# Designing an antibody against a FlgD Ig-like domain

Our target was the FlgD Ig-like domain-containing protein from a Gemmatimonadota bacterium: MREDDPPKGFKLEQNYPNPFNPETRIPFTLDESLFEDGEPPAVSIRIFNILTQYVASPVALRVPGGDRLPVLQMEYPAPGRYEAYWDGRDRNGNLVASGIYLVQMTVGGKKDFIKMFVTK

The starting antibody Fv, with its heavy chain (HC) and light chain (LC) each numbered sequentially, was: VH: EVQLVESGGGLVQPGGSLRLSCAASGFTLSDYIIHWVRQAPGKGLEWVASIYPLRDITSYADSVKGRFTISADTSKNTAYLQMNSLRAEDTAVYYCARSEITTFPRDDDDSFYWGQGTLVTVSS VL: DIQMTQSPSSLSASVGDRVTITCRASQSDVTDVAWYQQKPGKAPKLLIYSSTKLQSGVPSRFSGSRSGTDFTLTISSLQPEDFATYYCQQDHGIRTTFGQGTKVEIK

Folding the sequences together gives this model.
């Protein structure tokens, strides 16, 4: 038996809609444990194609000072459930191809992934 | 104690094949991303391949794609690098390393813990 | 692919000198960089993670910083054991990229 499950501190949830065309929302939850040292957690969310090449980062929704900015080292003010938004475009502004994409969420040193499916 | 022990290196002719093993102890391999990184004599570090067993995600550097296959056997707590169609430029010390997917309560790392390396020499 | 352009490729310094090594990421999504020290015949040793955080057991003379896509490793007062090669690494996904290395030599 594992001695202790590592504290996750966050949960990356399945995007909706999934599959999607061209836009989706990516829900996630930040647990109270991330705020215990008094320093707001910095969150990064990155989208990769199936070849694991970086495509884009979704933008934050309803985050004071960070609304509609890419979620890259974004400080969140409080525990709770949040969403990020992706318009289905890469960093050059082009709509991405149909297929499987990976979403990575990073908080501190912890990472997790989900798969999502773009349709046309 | 966390350890990664590479094995399986050796001398092989161009066009040959070799399988490297990375035996993990002190942690559950499937909880981490496992990497192979190589270093040619006198050269810098070059990432080769990665696997995240829990999510069944693999990735390869362009220089090895199609020739190398990374895999893991979670029941043996071991990762593997199958190297086919070897070339002289694949000669290097091959390290396995892990990066954190989850953080132990006392050690927050988002970077690599390294094995000792195993030498692969591709030469006629 | 992400490139990590490390400079300088080598430098000469004396014990006690302040040493600065820089990496520039080719993409703005790179926000976290690790720094490693490597001595001949040994695996790399982690010094700095998450761009600015000091690894346990690493002397406080080592520090890291970030300004945009520029990442810096600083050794505030070089010691004899610090003569080595240093690498930056971006590791913000399953793919990773290393800088070409900076050899720090005794003057």
């Amino acid at each position: 038996m594992r001695e202790d499950d590592p504290p996750k501190g966050f949960k990356l949830e399945q995007n909706y809609p999934n599959p999607f065309n061209p836009e989706t929302r990516i829900p996630f939850t930040l647990d109270e444990s991330l705020f215990e040292d008094g320093e707001p957690p910095a969150v990064s969310i990155r989208i990769f194609n199936i070849l694991t090449q970086y495509v884009a980062s979704p933008v934050a929704l309803r985050v004071p000072g960070g609304d509609r900015l890419p979620v890259l080292q974004m400080e969140y003010p409080a525990p709770g459930r949040y969403e990020a938004y992706w318009d289905g475009r890469d960093r050059n502004g082009n709509l991405v191809a149909s297929g499987i994409y990976l979403v990575q969420m990073t908080v501190g040193g912890k990472k997790d992934f989900i798969k999502m499916f773009v349709t046309k | 104690e966390v350890q990664l022990v590479e094995s399986g290196g050796g001398l092989v002719q161009p066009g040959g094949s070799l399988r490297l093993s990375c035996a993990a102890s002190g942690f559950t391999l499937s909880d981490y991303i496992i990497h192979w990184v190589r270093q040619a004599p006198g050269k810098g570090l070059e990432w080769v391949a990665s696997i995240y067993p829990l999510r069944d995600i693999t990735s390869y550097a362009d220089s090895v794609k199609g020739r190398f296959t990374i895999s893991a056997d979670t029941s043996k707590n071991t990762a593997y690098l199958q190297m086919n169609s070897l070339r002289a430029e694949d000669t290097a010390v091959y390290y396995c390393a892990r990066s954190e997917i989850t953080t132990f309560p006392r050690d927050d790392d988002d970077s690599f813990y390294w094995g000792q390396g195993t030498l692969v020499t591709v030469s006629s | 692919d992400i490139q990590m352009t490390q400079s300088p490729s080598s430098l000469s310094a004396s014990v006690g000198d302040r040493v600065t090594i820089t990496c520039r990421a080719s993409q703005s999504d790179v926000t976290d960089v690790a720094w490693y020290q490597q001595k001949p015949g040994k695996a790399p040793k982690l010094l700095i993670y998450s761009s600015t955080k000091l690894q346990s057991g690493v002397p406080s003379r080592f520090s890291g910083s970030r300004s945009g896509t520029d990442f810096t490793l600083t050794i505030s007062s070089l010691q004899p054991e610090d003569f080595a090669t240093y690498y930056c690494q971006q590791d913000h996904g399953i793919r990773t990229t290393f800088g070409q290395g900076t050899k720090v030599e005794i003057k």

Every structure and every effect on binding here was computed rather than measured, so take them as plausible guesses.

## LC CDR3 and the surrounding loops

The first mutant combined LC Asp91→Ser and LC Ile94→Val. The aspartate had held target Lys111 through a salt bridge and a backbone hydrogen bond, and the isoleucine had rested against target Thr52. This mutant was predicted to engage the target far less strongly than the starting design, our initial template. It had no reliable bound position, so I couldn't read its contacts. Leaving the lysine without its acidic partner may have been costly.

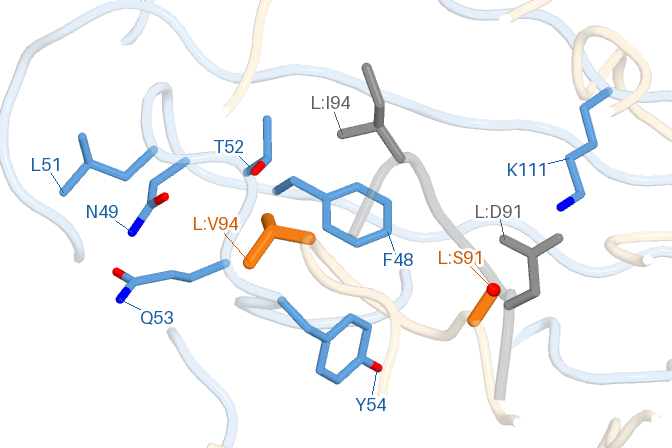
LC Ile94→Val and LC Asp91→Ser are overlaid on the template's pose near target Thr52 and Lys111, with old side chains gray, new ones orange and target residues blue. In every panel, a dashed line is a polar contact in that particular model; a bond that most other predictions lack is treated as absent in the text.

Next came HC Thr28→Asp, HC Thr102→Leu and LC Asp29→Ser. The threonines had only grazed target Arg2 and Lys110, respectively. The aspartate had lain against target Tyr54 and Leu72, its backbone hydrogen-bonded to target Arg46. With these changes in place, predicted binding was far weaker than for the template. No convincing complex emerged. The aspartate had the most to lose, though any of the changes could have been responsible.

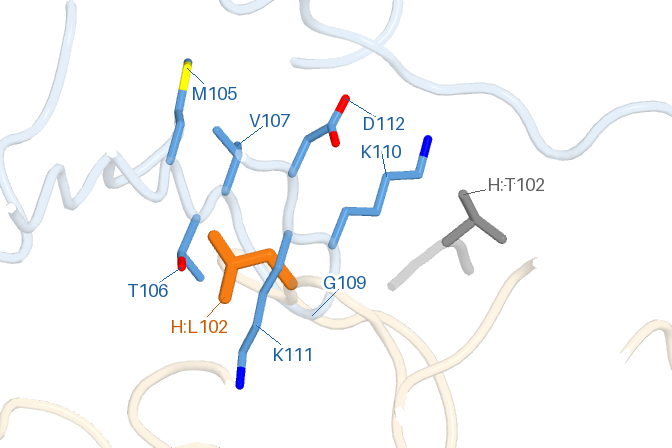
HC Thr102→Leu is overlaid on the template's pose near target Lys110 and Lys111.

Now consider HC Arg55→Pro with LC Ile94→Leu. The arginine had formed a salt bridge with target Asp112 and a hydrogen bond to the backbone of target Phe113, while the isoleucine had touched target Thr52. As I read the prediction, this was a large loss for binding. The antibody's placement was uncertain, but proline offers neither a charge nor a hydrogen-bond donor, and it may also have bent HC CDR2.

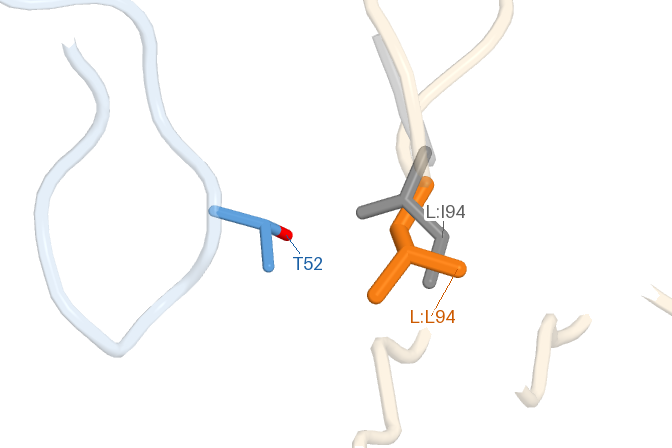
LC Ile94→Leu appears beside target Thr52, in the template's pose.

## HC CDR3 and LC CDR1

Another mutant paired HC Pro105→Val with LC Asp32→Tyr. The proline had leaned on target Pro7, and the aspartate had hydrogen-bonded to target Gln73. The modelled antibody engaged the target much less strongly than the template did, with no dependable geometry. Perhaps the HC loop lost useful stiffness, or tyrosine was too large for that polar site.

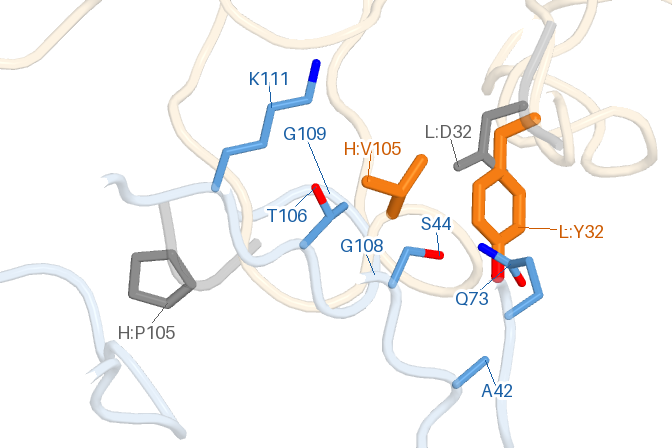
LC Asp32→Tyr and HC Pro105→Val are laid onto the template's pose, with target Gln73, Thr106 and Gly108.

Then came HC Ile57→Val and HC Ile101→Tyr. Both isoleucines had touched target Phe113, the first also meeting target Leu102 and the second target Lys111. With this pair in place, computed binding fell far below the template's. Lacking a trustworthy structure, I could only suspect that valine fell short of the hydrophobic patch, or that tyrosine crowded it.

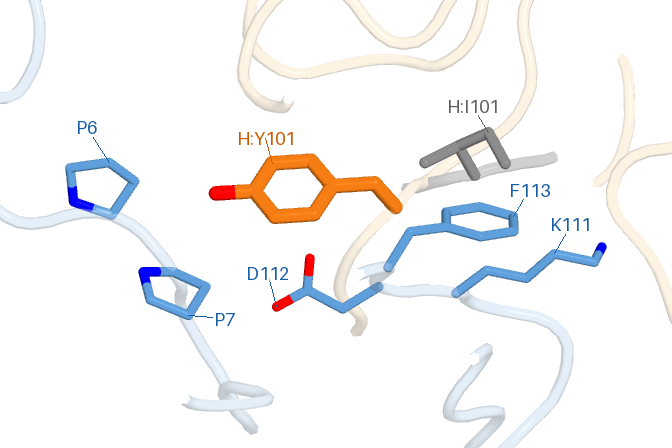
HC Ile101→Tyr is shown with target Lys111, Asp112 and Phe113.

HC Asp109→Asn arrived together with LC Asp29→Trp. The HC aspartate had no lasting target contact, whereas the LC one had sat against target Arg46, Tyr54 and Leu72. To my eye, the prediction showed a heavy loss for binding. The complex was poorly defined, though a bulky ring replacing a small acid at the interface seemed the likelier cause.

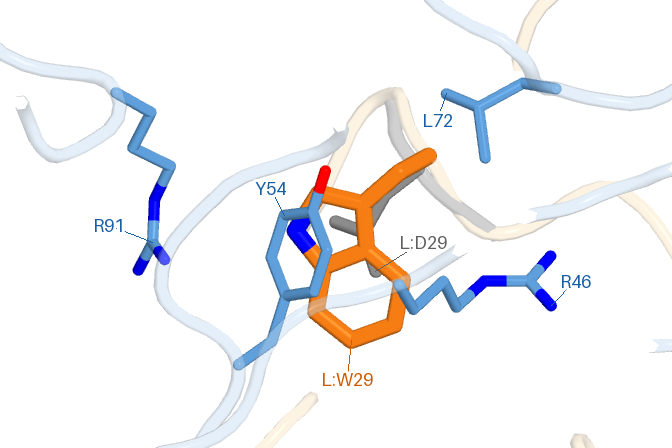
LC Asp29→Trp is superimposed on the template's pose among target Arg46, Tyr54, Leu72 and Arg91.

What about HC Ile101→Glu, LC Asp32→His and LC His92→Glu? The isoleucine had contacted target Lys111 and Phe113, and the aspartate target Gln73. LC His92 had lain against target Arg46 and Phe48, with a backbone hydrogen bond to target Gln104. This mutant was expected to engage far less strongly than the template. It could not be placed with confidence, and with so many charges rearranged I couldn't single out a cause.

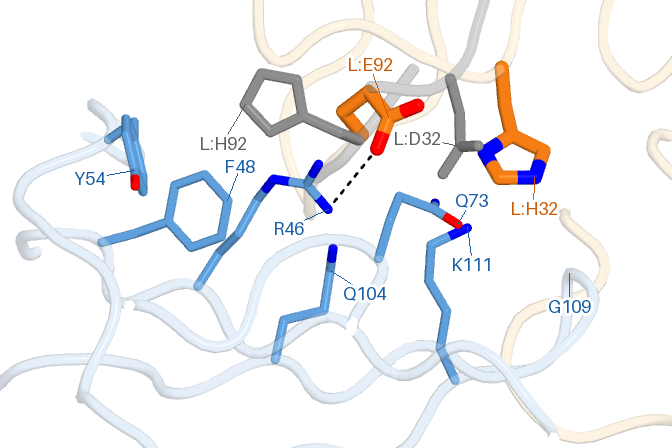
LC His92→Glu and LC Asp32→His appear with target Arg46, Phe48, Gln73 and Gln104.

## The CDR1 and CDR3 loops of both chains

The next changes were HC Asp31→Glu and LC Gly93→Ile. The aspartate had made a salt bridge with target Arg2, and the glycine had brushed target Phe48, Gln104 and Lys111. With both in place, predicted binding was much weaker than for the template. No clear binding mode appeared. Glutamate kept the charge, so I suspected that the branched isoleucine lacked room.

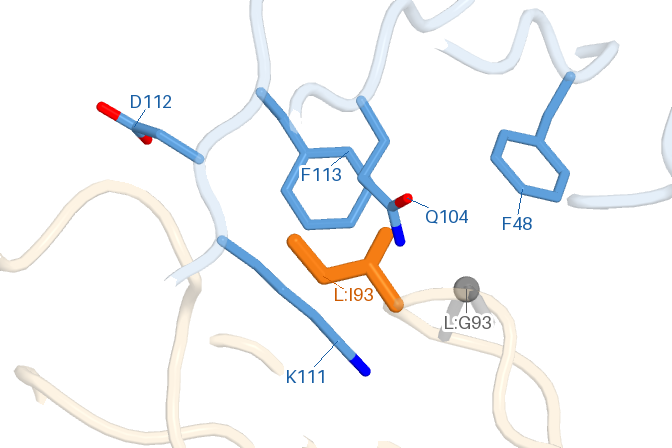
LC Gly93→Ile is overlaid on the template's pose beside target Phe48, Gln104 and Lys111.

HC Thr102→Leu then returned, alongside LC Asp29→Glu. The threonine had skimmed target Lys110, and the aspartate had met target Arg46, Tyr54 and Leu72. The way I saw it, this was a large predicted loss, again without a reliable structure. Serine, tryptophan and glutamate at LC position 29 had now all fared badly, suggesting a preference for a short acid, although none was tested alone.

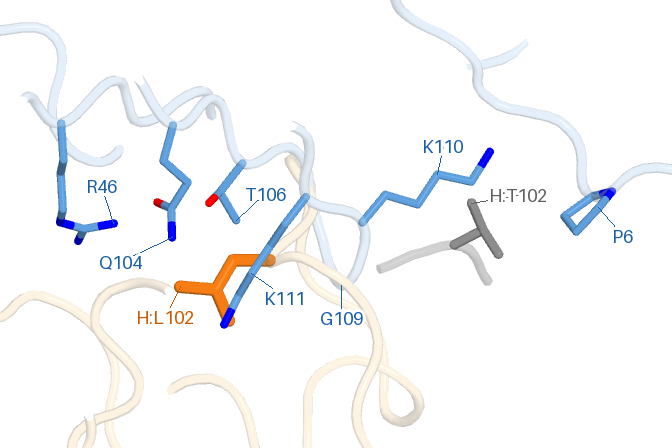
HC Thr102→Leu is laid onto the template's pose near target Gly109, Lys110 and Lys111.

Within HC CDR3, a mutant combined HC Ile101→Gln and HC Phe104→Trp. The isoleucine had rested on target Lys111 and Phe113, while the phenylalanine had no consistent partner. This mutant was predicted to engage the target more strongly than the template did, and it became the new template.

The tryptophan lay along target Asp5, Pro6 and Pro7 and hydrogen-bonded to the backbone of that Pro6. The glutamine made no lasting contact, and LC Asp91 lost its backbone bond to target Lys111. Tryptophan's broader ring and NH donor plausibly outweighed those losses, but the credit belonged to the pair.

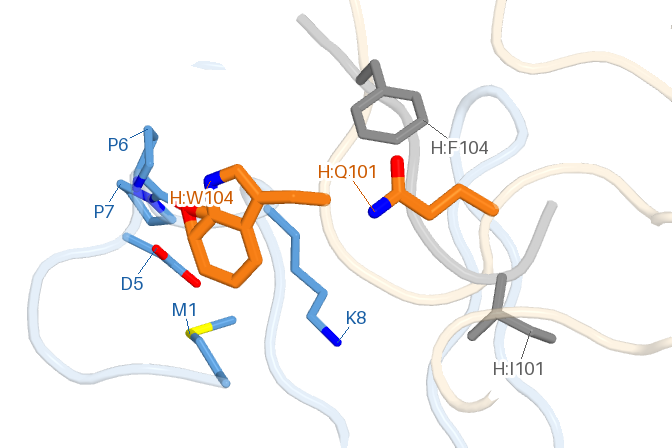
HC Phe104→Trp and HC Ile101→Gln appear with target Asp5, Pro6 and Pro7, the earlier binder laid onto the new pose.

On that template came HC Ser99→Met, LC Gln27→Glu and LC Val30→Ile. Only the glutamine had reached the target, by now just grazing its Arg91. With these changes in place, modelled binding was stronger than for the template, and all three were carried forward.

The glutamate still only grazed target Arg91, and the other two made no persistent contact, although LC His92 gained a hydrogen bond to target Arg46. Charge attraction or better loop packing may have helped, but the contacts did not settle it.

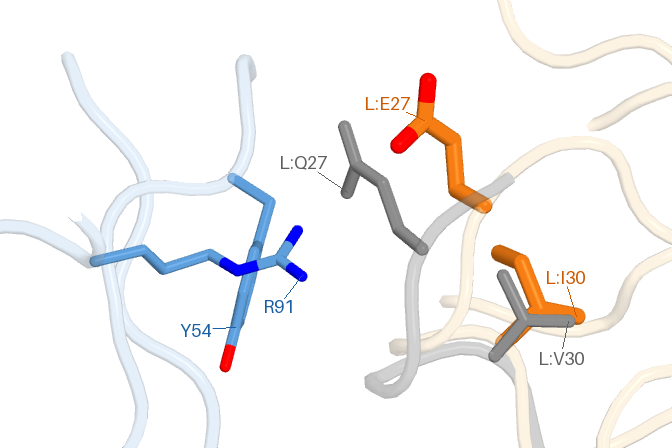
LC Gln27→Glu and LC Val30→Ile are shown with target Tyr54 and Arg91.

Next were HC Trp104→Phe, HC Arg106→Ser and LC Thr31→Asp. The tryptophan had pressed against target Pro7, their backbones hydrogen-bonded, and the arginine had no regular partner. The threonine had hydrogen-bonded to target Arg46 and touched target Gln73. I read this prediction as a loss for binding, and the template stayed.

The new aspartate formed a salt bridge with target Arg46, but LC Asp32 lost its bond to target Gln73, and the phenylalanine merely brushed target Lys8. Apparently the new bridge did not repay what was given up.

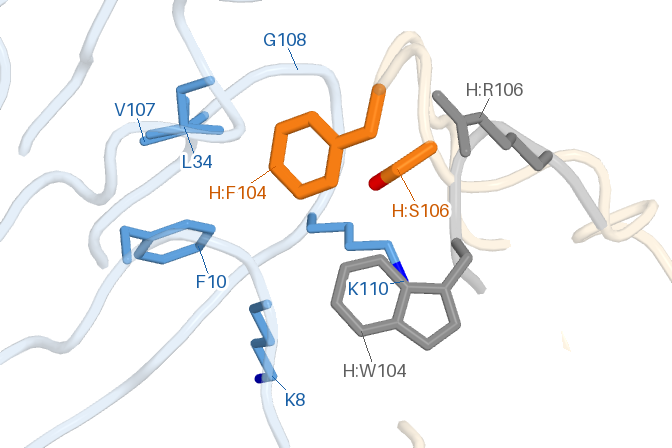
HC Trp104→Phe and HC Arg106→Ser appear near target Lys8, Leu34 and Gly108, with the template laid onto the new pose.

## Around target Phe113 and Phe48

Take HC Ile57→Thr with the framework change LC Tyr49→Trp. The isoleucine had covered target Leu102 and Phe113, and the tyrosine had skimmed target Gly108 and Gly109. This mutant was computed to engage far less strongly than the template.

The threonine kept target Leu102 but lost Phe113, and HC Ser59 stopped packing against target Thr52. The tryptophan settled against target Gly108, while HC Ile33, Tyr52 and Glu100 gained contacts with target Lys111, Lys8 and Lys110, respectively. Recalling the earlier valine, I inferred that HC position 57 needed isoleucine's hydrophobic reach, though neither mutant isolated it.

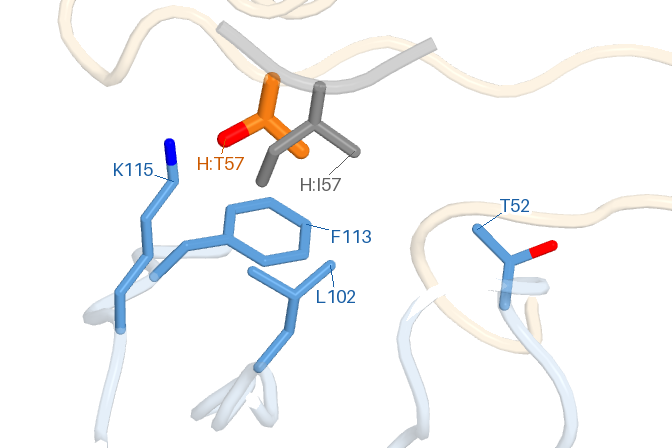
HC Ile57→Thr is shown beside target Leu102 and Phe113.

Then came HC Ile33→Leu and LC His92→Gly. The isoleucine had touched target Phe113. The histidine had hydrogen-bonded to target Arg46 and nestled against target Arg46, Phe48 and Tyr54. With this pair in place, predicted binding was stronger than for the template, so the mutant took over that role.

The antibody shifted. Leucine reached both target Lys111 and Phe113, and the glycine backbone bonded to target Gln104. HC Tyr52 and the HC Gln101 backbone gained hydrogen bonds to target Lys8 and Lys110, respectively. In exchange, HC Arg55 lost its salt bridge, HC Trp104 left target Pro7, LC Arg95 stopped packing against target Thr52, and HC Asp31 approached the like-charged target Asp5. Removing the histidine may have allowed a better overall fit, though leucine could have contributed too.

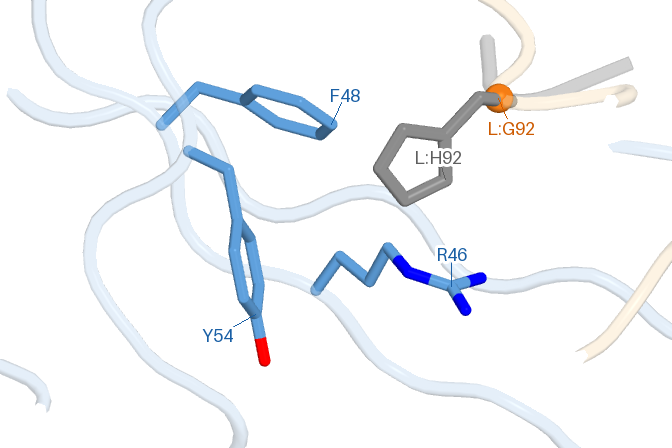
LC His92→Gly is shown with target Arg46, Phe48 and Tyr54.

## Around target Arg46 and Arg91

HC Ser30→Lys was paired with LC Thr31→Tyr. The serine had no stable contact, while the threonine still bonded to target Arg46 and touched target Gln73. As I saw it, this was a large predicted loss against the template.

The antibody moved, with the tyrosine against target Phe48, LC Ile30 against target Tyr54, and the lysine unengaged. HC Asp31 escaped target Asp5, but HC Leu33 lost target Lys111 and HC Tyr52 its bond to target Lys8. The large ring may have levered the antibody out of position.

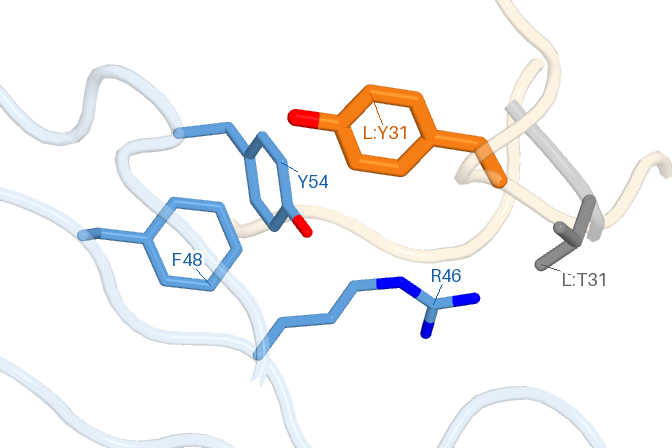
LC Thr31→Tyr appears with target Arg46, Phe48 and Tyr54, the template laid onto the new pose.

Now consider HC Tyr32→Phe and LC Glu27→Arg. The tyrosine had no lasting partner, but in this template the glutamate formed a salt bridge with target Arg91. The mutant was predicted to engage much less strongly than the template did.

The new arginine lay on target Tyr54, close to the positive target Arg91, and the phenylalanine grazed target Lys8. LC Asp32 gained a salt bridge with target Arg46, while HC Gln101 lost its bond to target Lys110 and HC Trp104 left target Gly108. Turning attraction into repulsion seemed the simplest explanation.

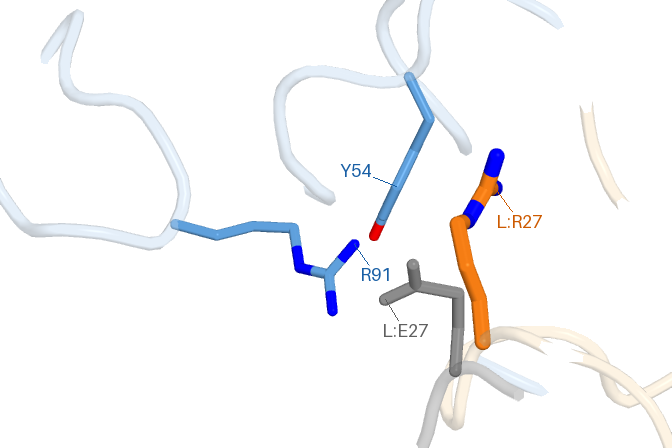
LC Glu27→Arg is shown beside target Tyr54 and Arg91.

Another mutant joined HC Ser59→Asp to LC Asp29→Ser. The serine had packed against and hydrogen-bonded to target Thr52. The aspartate had touched target Tyr54, bonded through its backbone to target Arg46, and formed a salt bridge with target Arg91. With these changes in place, expected binding was far weaker than for the template.

HC Asp59 hardly reached target Thr52, and LC Ser29 kept only target Tyr54. Contacts rearranged elsewhere too: HC Arg55 regained its bridge to target Asp112 but lost its backbone bond to target Lys115. Both changes removed polar contacts, so either could have mattered.

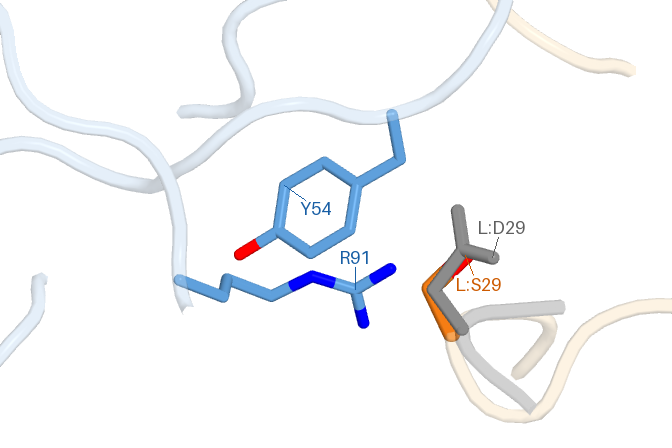
LC Asp29→Ser appears with target Tyr54 and Arg91, the template laid onto the new pose.

## The interface as a whole

The best design carried HC Ile33→Leu, Ser99→Met, Ile101→Gln and Phe104→Trp, with LC Gln27→Glu, Val30→Ile and His92→Gly. It was predicted to bind far better than the starting antibody, through a confidently modelled interface.

Its sequence was: VH: EVQLVESGGGLVQPGGSLRLSCAASGFTLSDYLIHWVRQAPGKGLEWVASIYPLRDITSYADSVKGRFTISADTSKNTAYLQMNSLRAEDTAVYYCARMEQTTWPRDDDDSFYWGQGTLVTVSS VL: DIQMTQSPSSLSASVGDRVTITCRASESDITDVAWYQQKPGKAPKLLIYSSTKLQSGVPSRFSGSRSGTDFTLTISSLQPEDFATYYCQQDGGIRTTFGQGTKVEIK

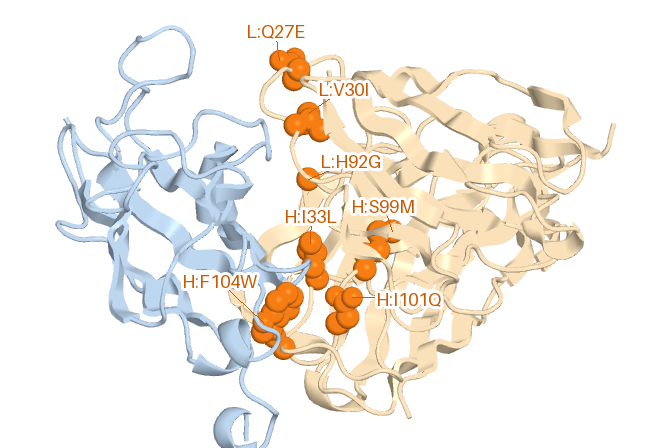
The whole final complex shows the target in pale blue and the binder in pale orange, with side chains that differ from the start as orange spheres.

So what did this target want? The predictions favored acids facing its basic residues: LC Glu27 and Asp29 at target Arg91, and LC Asp91 at target Lys111. They favored aliphatic side chains around target Phe113, supplied by HC Leu33, HC Ile57 and LC Ile94. Small polar residues suited the hydrogen-bonding sites, with LC Thr31 at target Arg46, LC Asp32 at target Gln73, and HC Ser59 at target Thr52.

The favored design also used backbone hydrogen bonds. LC Gly92 bonded to target Gln104, HC Arg55 to target Phe113 and Lys115, and HC CDR3 to target Lys110 and Lys111. HC Trp104 ended up against target Leu34 and Gly108, bonded to the leucine's backbone.

Because changes always came in groups, these preferences remained inferences. Still, the predictions argued against a positive charge beside target Arg91, bulky rings at LC positions 29, 31 and 32, proline at HC position 55, and a shorter side chain at HC position 57.